Engineer: How does a nanobody grip a site where small hydrophobic side chains and exposed backbone lie among charged residues? The target is YDL144C, an uncharacterized Saccharomyces cerevisiae protein.

Target sequence: MSRILVIGAGGVGVITALSLWLKKESDVSLVVRSDYDRVLKHGYTIESCDYGRLEGWRPHHIYSSVEDAASAADNQGYNYIVVTTKNIIDGPVNSRVSNIIRPVLEKNKELHGPQLTTHILLVQNGIDIEKEIWAEFPREQYRYTVLSGIQLIGSTKIGSGHISQVGQDHLSCGAFDPQDAAAIQAANDFVRMYSNEGQNFVEFDPRVRYSRWKKLLYNAAINTSTALVGLDVPRCLEFGVNKKSTEIEVFHPAMREIIAIAASEGIIIEEEFITMFTEITRKKVFKPSMCVDCEKGQLMELEVILGNPIRIAKRNGVATPTLSILYNLLVLVQAKLKERKGLLKFDEKTATLVDE

Starting nanobody: QLQLVESGGGLVQAGGSLRLSCTASGSTEAMGWFRQGPGKEREFVAVISGSGGKTYYVDSVKGRFTISRDNAKNTLYLQMNSLKSEDTAVYYCAARGWEGWSFDYWGKGTRVTVSS

Computed backbone of the complex, before any changes:
């Protein structure tokens, strides 16, 4: 029976834990931060289009921190670490994925040495998200694999301990390193453990880099634009000049630039996806996740969605005029959010940032 | 260790044509062409999928350049037509050895000079 630690208790993380728990093949632990006391006492209320209504639900274990999960007296080492948190690489160092998972990797190594391979499943947006893990945890010193989870789900925390899932769960899971047999096996095992036949859709992804670059068409063009202006997708499209300028002058050029960058990395994405992603949410009055994060005063996944592809483009000699404008304006929005959170200080007397 | 060897570079007049070849020492996934003009940074030009069924070109060469491959010979081609002075560069062959990897293998390049 696999021991699974899910890190992040937003809409995605709670439904991930629920799906694994329902399958009855895993020992499921969830790190619950701000809602810990509420969930400890009353459990979750979940309204799910896939799994029905649950009241008072908990996974097998809950913890208030990753450190508590790692130091628990009955911890026998986690086989899987499922990371569903936002990946804010320009945020506080303690919010970086490598620092979040380090207590668990260190404890697994202490308990089992080389005998336990830890499978790190990143259910996060963006590209090059695995590279921090490889850089911070040399494979000479740590036994692990890195897996990719691309989840398309309409699941939201609508109150303390209350989750609403209105969109069917679709998870694609695969190995970042396609030559790593242990990672491929672990991804297939996770697909099996996550699958609730007829209630969700989960598949093995043999081409995780392709899948992440393809999803980036939507994230880099639409999530970013909506976050910048604070509008849902239909409003962005209808408010454009002649109801056309947003898609013609912003969305499509940004998506073409992503296609060019992916191509410069040897990944060919079909141009018909530009139309598909433009149309998929045209009639859905909702705000994409980056827009929602910004409105909640939370930092955005800016670097993994825009920064990383722009750096690849510069390295490969690919022009990104649309993405660069979006990125530089969102850097200012991110700085505003950081200032409000006390993570950035501006000295108004000198009109300069305070040095650290 | 995969090795890539380019050939076919040379001097050509503007409006002319030239065909570059790149022979790989073994089978590859995607293959592509990059180029570096005088005093410039290397830039992406075109890519072809491992099967040869899909291609992509940067706008500056679209319609003028054709990328192709012969997997039986492990050889990549770039047919360059309607050449312009701005096409003057050292052209590099690049290959991805396994699915999911970046372009990790590179040739030493072949020089193309377009005179007016």
């Amino acid at each position: 029976m696999s021991r699974i630690l899910v890190i992040g208790a937003g809409g995605v993380g709670v439904i991930t834990a629920l799906s694994l728990w329902l399958k009855k093949e895993s020992d499921v632990s969830l790190v619950v931060r701000s809602d810990y006391d509420r969930v400890l006492k009353h459990g979750y209320t979940i309204e799910s289009c896939d799994y029905g209504r649950l009241e008072g639900w908990r996974p097998h274990h809950i913890y208030s921190s990753v450190e508590d999960a790692a130091s628990a007296a009955d911890n026998q080492g986690y086989n899987y670490i499922v990371v569903t948190t936002k990946n804010i690489i320009d945020g506080p160092v303690n919010s970086r994925v490598s620092n979040i998972i380090r207590p668990v990797l260190e404890k697994n190594k202490e308990l089992h040495g080389p005998q336990l391979t830890t499978h790190i499943l990143l259910v996060q947006n963006g590209i090059d998200i695995e590279k921090e893990i490889w850089a911070e945890f040399p494979r000479e010193q740590y036994r692990y694999t890195v897996l990719s989870g691309i989840q398309l789900i309409g699941s939201t925390k609508i109150g303390s301990g209350h989750i609403s899932q209105v969109g069917q769960d679709h998870l694609s899971c695969g190995a970042f390193d396609p030559q790593d047999a242990a990672a491929i096996q672990a991804a297939n095992d996770f697909v099996r453990m996550y699958s609730n036949e007829g209630q969700n859709f989960v598949e093995f992804d043999p081409r995780v880099r392709y899948s992440r670059w393809k999803k980036l068409l939507y994230n880099a063009a639409i999530n970013t634009s909506t976050a910048l202006v604070g509008l849902d997708v239909p409003r962005c499209l209808e408010f454009g000049v002649n109801k056309k300028s947003t898609e013609i002058e912003v969305f499509h050029p940004a998506m073409r630039e992503i296609i060019a960058i992916a191509a410069s990395e040897g990944i060919i994405i079909e141009e018909e996806f530009i139309t598909m992603f433009t149309e998929i949410t045209r009639k859905k009055v909702f705000k994409p996740s980056m827009c929602v994060d910004c409105e909640k005063g939370q930092l955005m996944e800016l670097e993994v969605i825009l920064g990383n592809p722009i750096r690849i483009a510069k390295r490969n000699g690919v022009a990104t005029p649309t993405l660069s404008i979006l990125y530089n304006l969102l850097v200012l929005v991110q700085a505003k959010l950081k200032e409000r959170k006390g993570l950035l200080k501006f000295d108004e007397k000198t009109a300069t940032l305070v040095d650290e | 260790q995969l090795q890539l060897v380019e050939s076919g570079g040379g001097l050509v007049q503007a409006g002319g044509s030239l065909r570059l070849s790149c022979t790989a020492s073994g089978s590859t996934e995607a293959m592509g062409w990059f180029r570096q003009g005088p005093g410039k940074e290397r830039e992406f030009v075109a890519v072809i999928s491992g099967s040869g069924g899909k291609t992509y070109y940067v706008d500056s060469v679209k319609g003028r350049f054709t990328i192709s491959r012969d997997n039986a010979k492990n050889t990549l081609y770039l047919q360059m037509n309607s050449l312009k002075s701005e096409d003057t560069a050292v052209y590099y062959c690049a290959a991805r050895g396994w699915e999911g990897w970046s372009f990790d293998y590179w040739g030493k390049g072949t020089r193309v000079t377009v005179s007016s």

Analyst: It has to cover the nonpolar surface while leaving polar groups with partners or water. Nothing here is measured in a lab: structures and outcomes alike are computed predictions. Numbering is sequential along each chain, with no antibody scheme.

Engineer: In the binder's CDR3 loop, W98 rests against target Q179. What is the expected binding outcome of W98→Y?

Analyst: Probably improved binding, so this variant becomes the current lead. Y98 makes a backbone hydrogen bond to target Q179. The smaller ring may let the loop settle more comfortably.

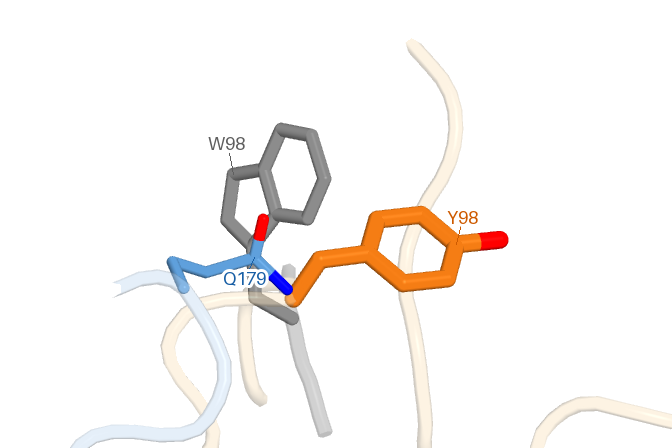
W98→Y beside target Q179, with the old side chain gray, the new one orange and target residues blue. Dashes in these pictures mark polar contacts in a single prediction; the text follows the consensus of the predictions, so the two can differ.

Engineer: In CDR2, S49 grazes target I268 and G50 has no steady contact. I need something at least as good as the current lead. Does S49→N/G50→P clear that bar?

Analyst: It is predicted to match it, and a tie leaves the lead in place. N49 still only grazes target I268 and P50 finds no partner, which may explain the tolerance.

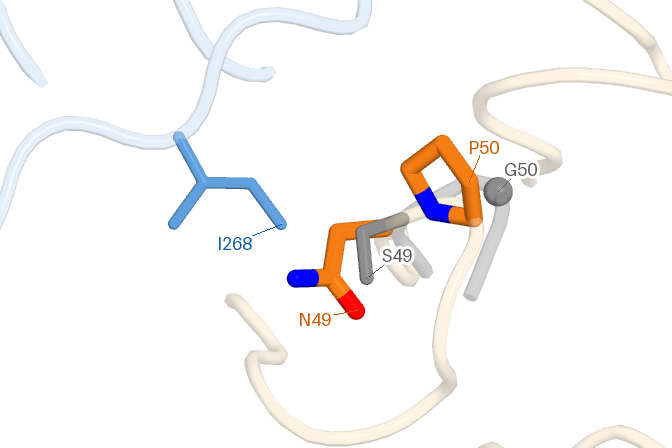
S49→N/G50→P with target I268.

Engineer: A95, at the base of CDR3, has no lasting target contact. Does the A95→R variant hold on more tightly?

Analyst: Seemingly not; its predicted grip loosens drastically, and it is dropped. No reliable pose emerges, so there are no contacts to interpret. Possibly a long, charged side chain cannot fit there without disturbing the loop.

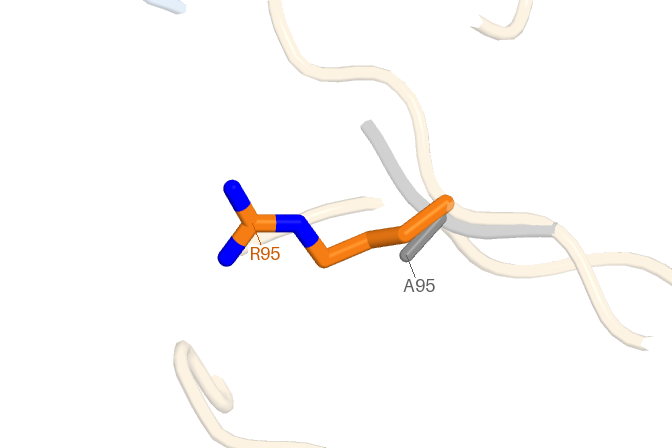
A95→R, with the old binder laid onto the new pose.

Engineer: A30 in CDR1 lies against target G266. With A30→S, would the binder hold on more firmly?

Analyst: No, it is modelled to hold about as firmly, so the lead stays. S30 keeps the contact and hydrogen-bonds to the backbone of target G266, while binder Y98 loses its bond. The new bond may only repay the cost of taking a hydroxyl out of water.

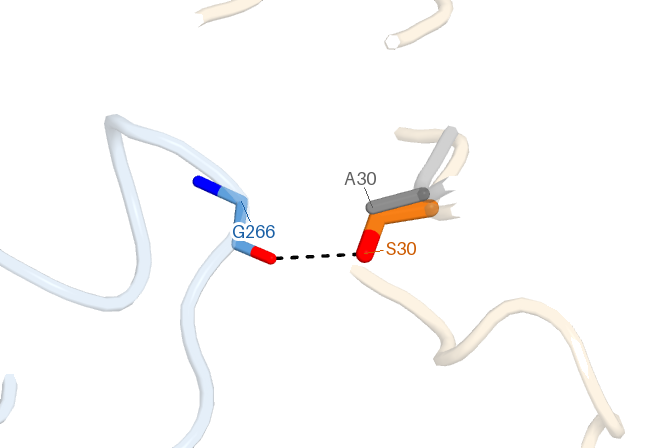
A30→S with target G266.

Engineer: E99 in CDR3 skims target D177, P178 and Q179. How does E99→P alter recognition?

Analyst: Predicted recognition is unchanged, and the variant is set aside. P99 settles against target D177 and Q179, but binder Y98 trades its hydrogen bond for simple contact. These effects may cancel.

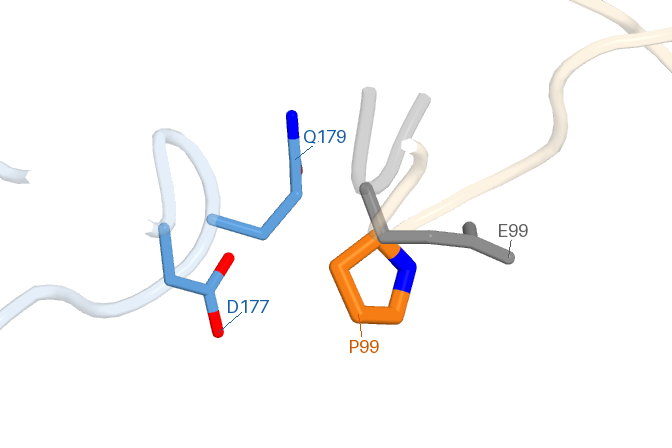
E99→P with target D177 and Q179.

Engineer: Binder A30 touches target G266, while W101 in CDR3 leans on target W134 and makes a backbone hydrogen bond to target R209. Would A30→S/W101→R outcompete the current lead?

Analyst: Yes, the predictions suggest it would, and both changes carry forward. S30 again bonds to the backbone of target G266. R101 keeps the bond to target R209 but gives up W134. Since A30→S alone makes no difference, the gain seems to need arginine, alone or with the serine. Its charge may suit the nearby target acids, although no salt bridge appears.

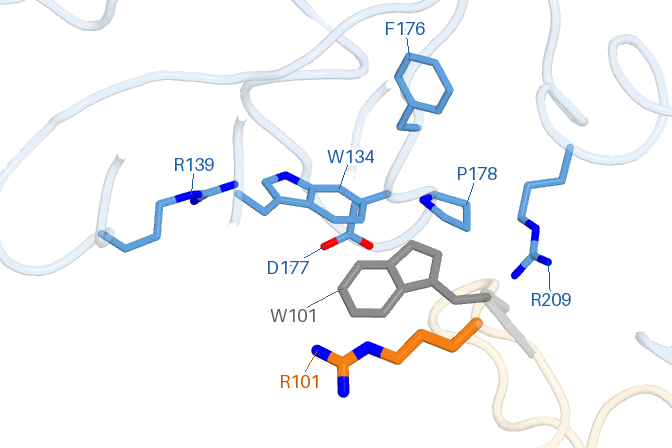
W101→R among target W134, R139, F176, D177, P178 and R209.

Engineer: Binder G50 has no steady partner, E99 skims target D177 to Q179, and the G100 backbone bonds to target R209. What is the expected outcome of G50→D/E99→G/G100→S?

Analyst: Probably unchanged binding, so the lead stands. D50 stays free, G99 skims the same stretch, and S100 only brushes target R209. Binder K62 gains a salt bridge to target E271, perhaps offset by lost hydrogen bonds and by binder R101 nearing the positive target K131.

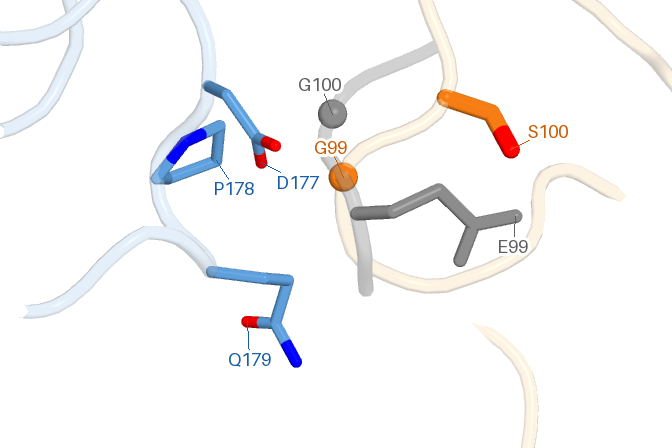
E99→G/G100→S with target D177, P178 and Q179.

Engineer: G50→D/E99→S/S102→A replaces the same free glycine and lightly touching glutamate, plus S102 in CDR3, which brushes target R209 and E265. Is it at least as good as the current lead?

Analyst: Yes, it matches it in the predictions, without replacing it. S99 hydrogen-bonds to target D177 and touches Q179, D50 stays free, and A102 brushes target E265. Binder R101 pairs with target D128 but also nears K131, while binder Y98 and G100 lose their backbone bonds. It looks like an even trade.

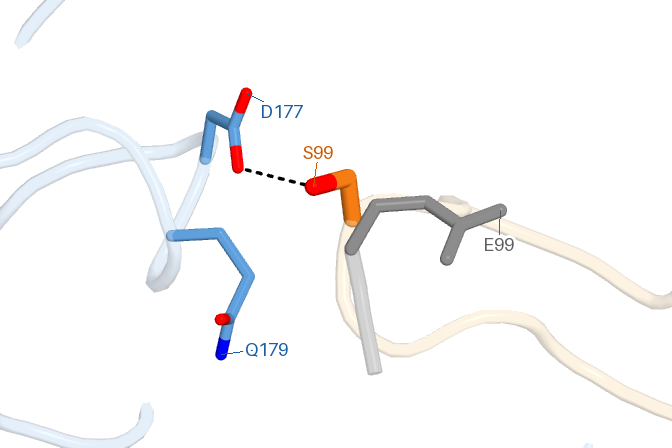
E99→S with target D177 and Q179.

Engineer: G97 in CDR3 has no stable contact, and the R101 backbone bonds to target R209. Does G97→D/R101→W hold on more tightly?

Analyst: Seemingly not; its modelled grip loosens, and it is discarded. W101 keeps that bond and lies against target W134 and D177, while D97 finds no partner. The contacts don't explain the loss. Giving up glycine's flexibility or making the loop more negative could each contribute.

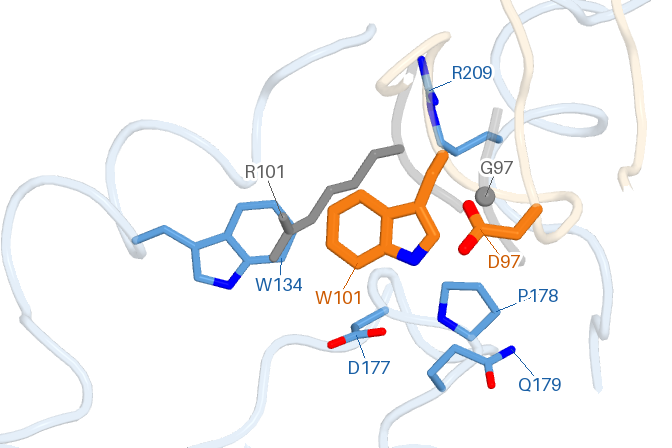
G97→D/R101→W with target W134, D177, P178, Q179 and R209.

Engineer: Start again from E99 skimming the target loop and R101 bonded to target R209. Would E99→S/R101→W hold more firmly?

Analyst: No, slightly less firmly by prediction, so the lead remains. S99 touches target Q179, and binder Y98 loses its bond. W101 keeps its backbone bond, hydrogen-bonds to target E130 and spreads over target K131, W134, F176 and R209. Both returns to tryptophan fall behind despite its added contacts, which suggests arginine suits this charged area better, though neither variant isolates it.

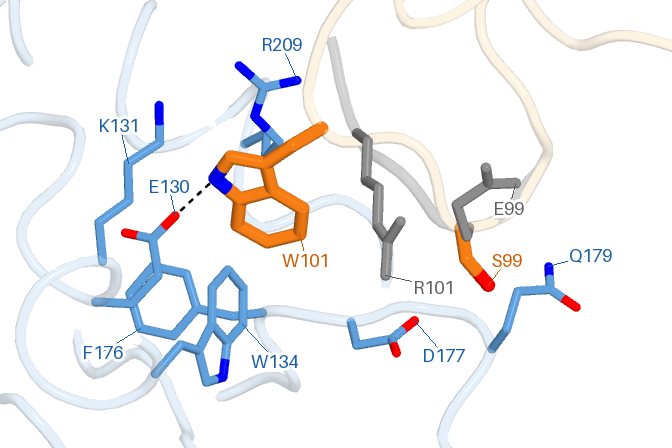
E99→S/R101→W with target E130, K131, W134, F176, D177, Q179 and R209.

Engineer: F103, late in CDR3, covers target S264, E265 and G266, whereas binder G50 is free and E99 touches only lightly. How does G50→D/E99→S/F103→W alter recognition?

Analyst: Predicted recognition worsens, and nothing is kept. W103 covers the same residues and adds a hydrogen bond to the backbone of target S264. D50 stays free and S99 only skims the target. Those two changes also appear in an earlier tie, so suspicion falls on tryptophan, whose larger ring may fit awkwardly here.

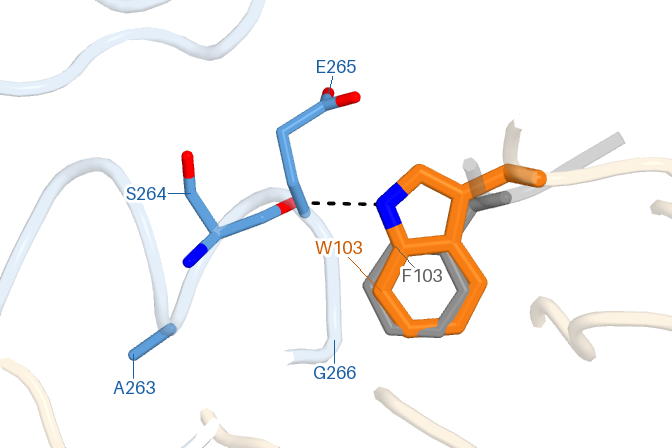
F103→W with target A263, S264, E265 and G266.

Engineer: Binder S49 grazes target I268, G50 has no partner, and E99 skims target D177 to Q179. Would S49→D/G50→S/E99→S outcompete the current lead?

Analyst: Plausibly yes, by a slight predicted margin, and it becomes the lead. D49 and S50 add no contacts. S99 hydrogen-bonds to target D177 and touches Q179. Binder R101 now lies against target R209 despite their like charges, and binder Y98 and G100 lose their backbone bonds. Removing an acid beside target D177 may help, but other variants with S99 show no gain, so the credit belongs to the combination.

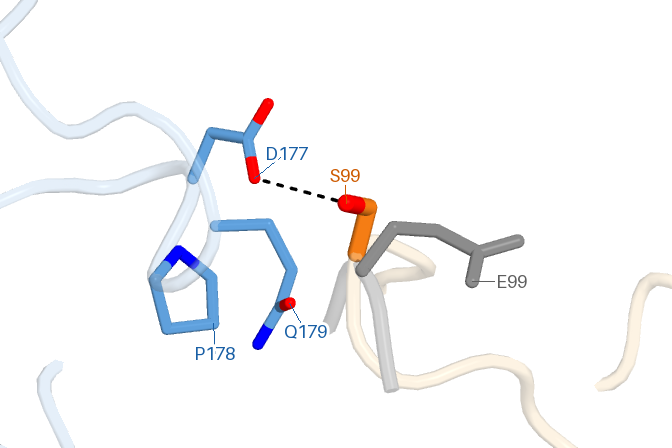
E99→S with target D177, P178 and Q179.

Engineer: Binder Y98 now rests on target Q179. What is the expected outcome of Y98→G?

Analyst: Probably unchanged binding, so tyrosine stays. G98 only brushes target P178 and Q179. Binder S99 swaps its bond to target D177 for a backbone bond to Q179, and binder R101 makes a backbone bond to target R209. The loop seems able to compensate for the missing ring.

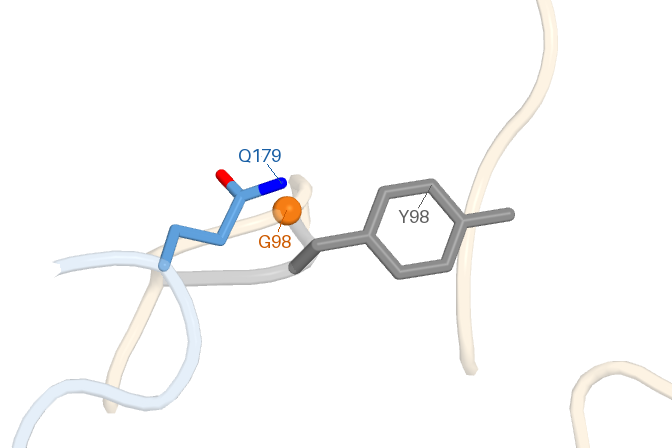
Y98→G with target Q179.

Engineer: T28 in CDR1 has no steady contact, K54 in CDR2 lies on target I268 and forms a salt bridge with target E270, and binder Y98 touches target Q179. Does T28→L/K54→R/Y98→W at least equal the current lead?

Analyst: Yes, it is computed to match it, and the lead is retained. L28 stays free and W98 touches target Q179. R54 keeps the salt bridge and bonds to the backbone of target I268, but approaches the positive target R207, which may cancel any benefit.

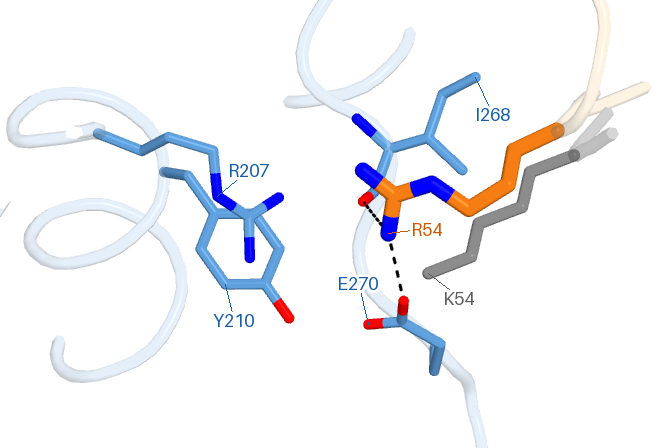
K54→R with target R207, Y210, I268 and E270.

Engineer: Binder D49 grazes target I268, S50 is free, and Y98 rests on target Q179. Would D49→S/S50→D/Y98→W hold more firmly?

Analyst: No, it is expected to hold about as firmly, so it isn't adopted. All three positions keep their contact patterns, which may be why. Tyrosine's early advantage over tryptophan could depend on the surrounding loop, or be masked by the accompanying changes.

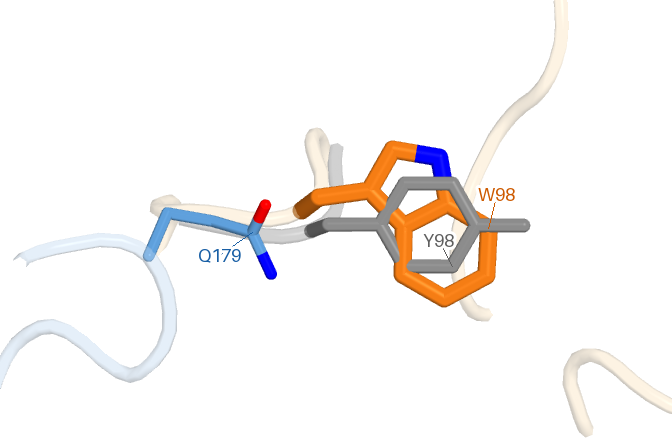
Y98→W with target Q179.

Engineer: Which design comes out best overall?

Analyst: The current lead, A30→S/S49→D/G50→S/W98→Y/E99→S/W101→R, which is predicted to bind far better than the starting nanobody, with a confidently modelled interface.

Final sequence: QLQLVESGGGLVQAGGSLRLSCTASGSTESMGWFRQGPGKEREFVAVIDSSGGKTYYVDSVKGRFTISRDNAKNTLYLQMNSLKSEDTAVYYCAARGYSGRSFDYWGKGTRVTVSS

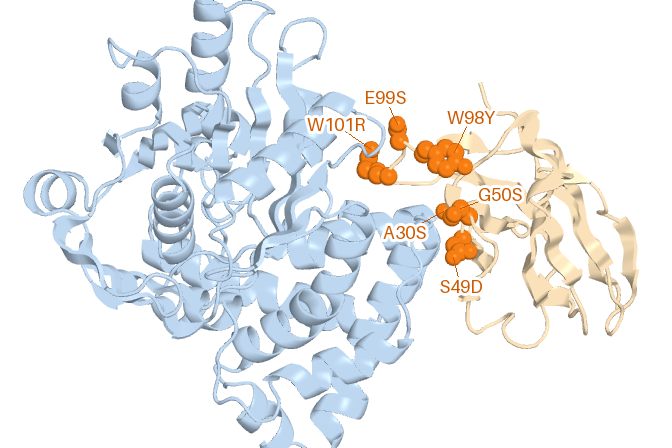
The whole final complex, with the target pale blue, the binder pale orange and side chains that differ from the start as orange spheres.

Engineer: What does this target want from a binder?

Analyst: The predictions favor a hydrophobic, largely aromatic face, with binder F44, V47, Y56 and F103 covering the target between I259 and I268. Binder F34, E43 and F44 also meet target N316 to V318, with a backbone hydrogen bond between F44 and target N316. Of these binder positions only 103 is varied, so the case for the others rests on structure alone.

Around that face, they favor serine at binder 30 together with arginine at 101, and a small polar residue at 99 in the company of D49 and S50. Either lysine or arginine at 54 pairs with target E270. Position 50 is permissive, as is 98 in the final loop.

They argue against arginine at binder 95 above all and, less certainly, against aspartate at 97 and tryptophan at 101 or 103. Avoid enlarging a side chain just to add contacts, since here those often bring no predicted gain.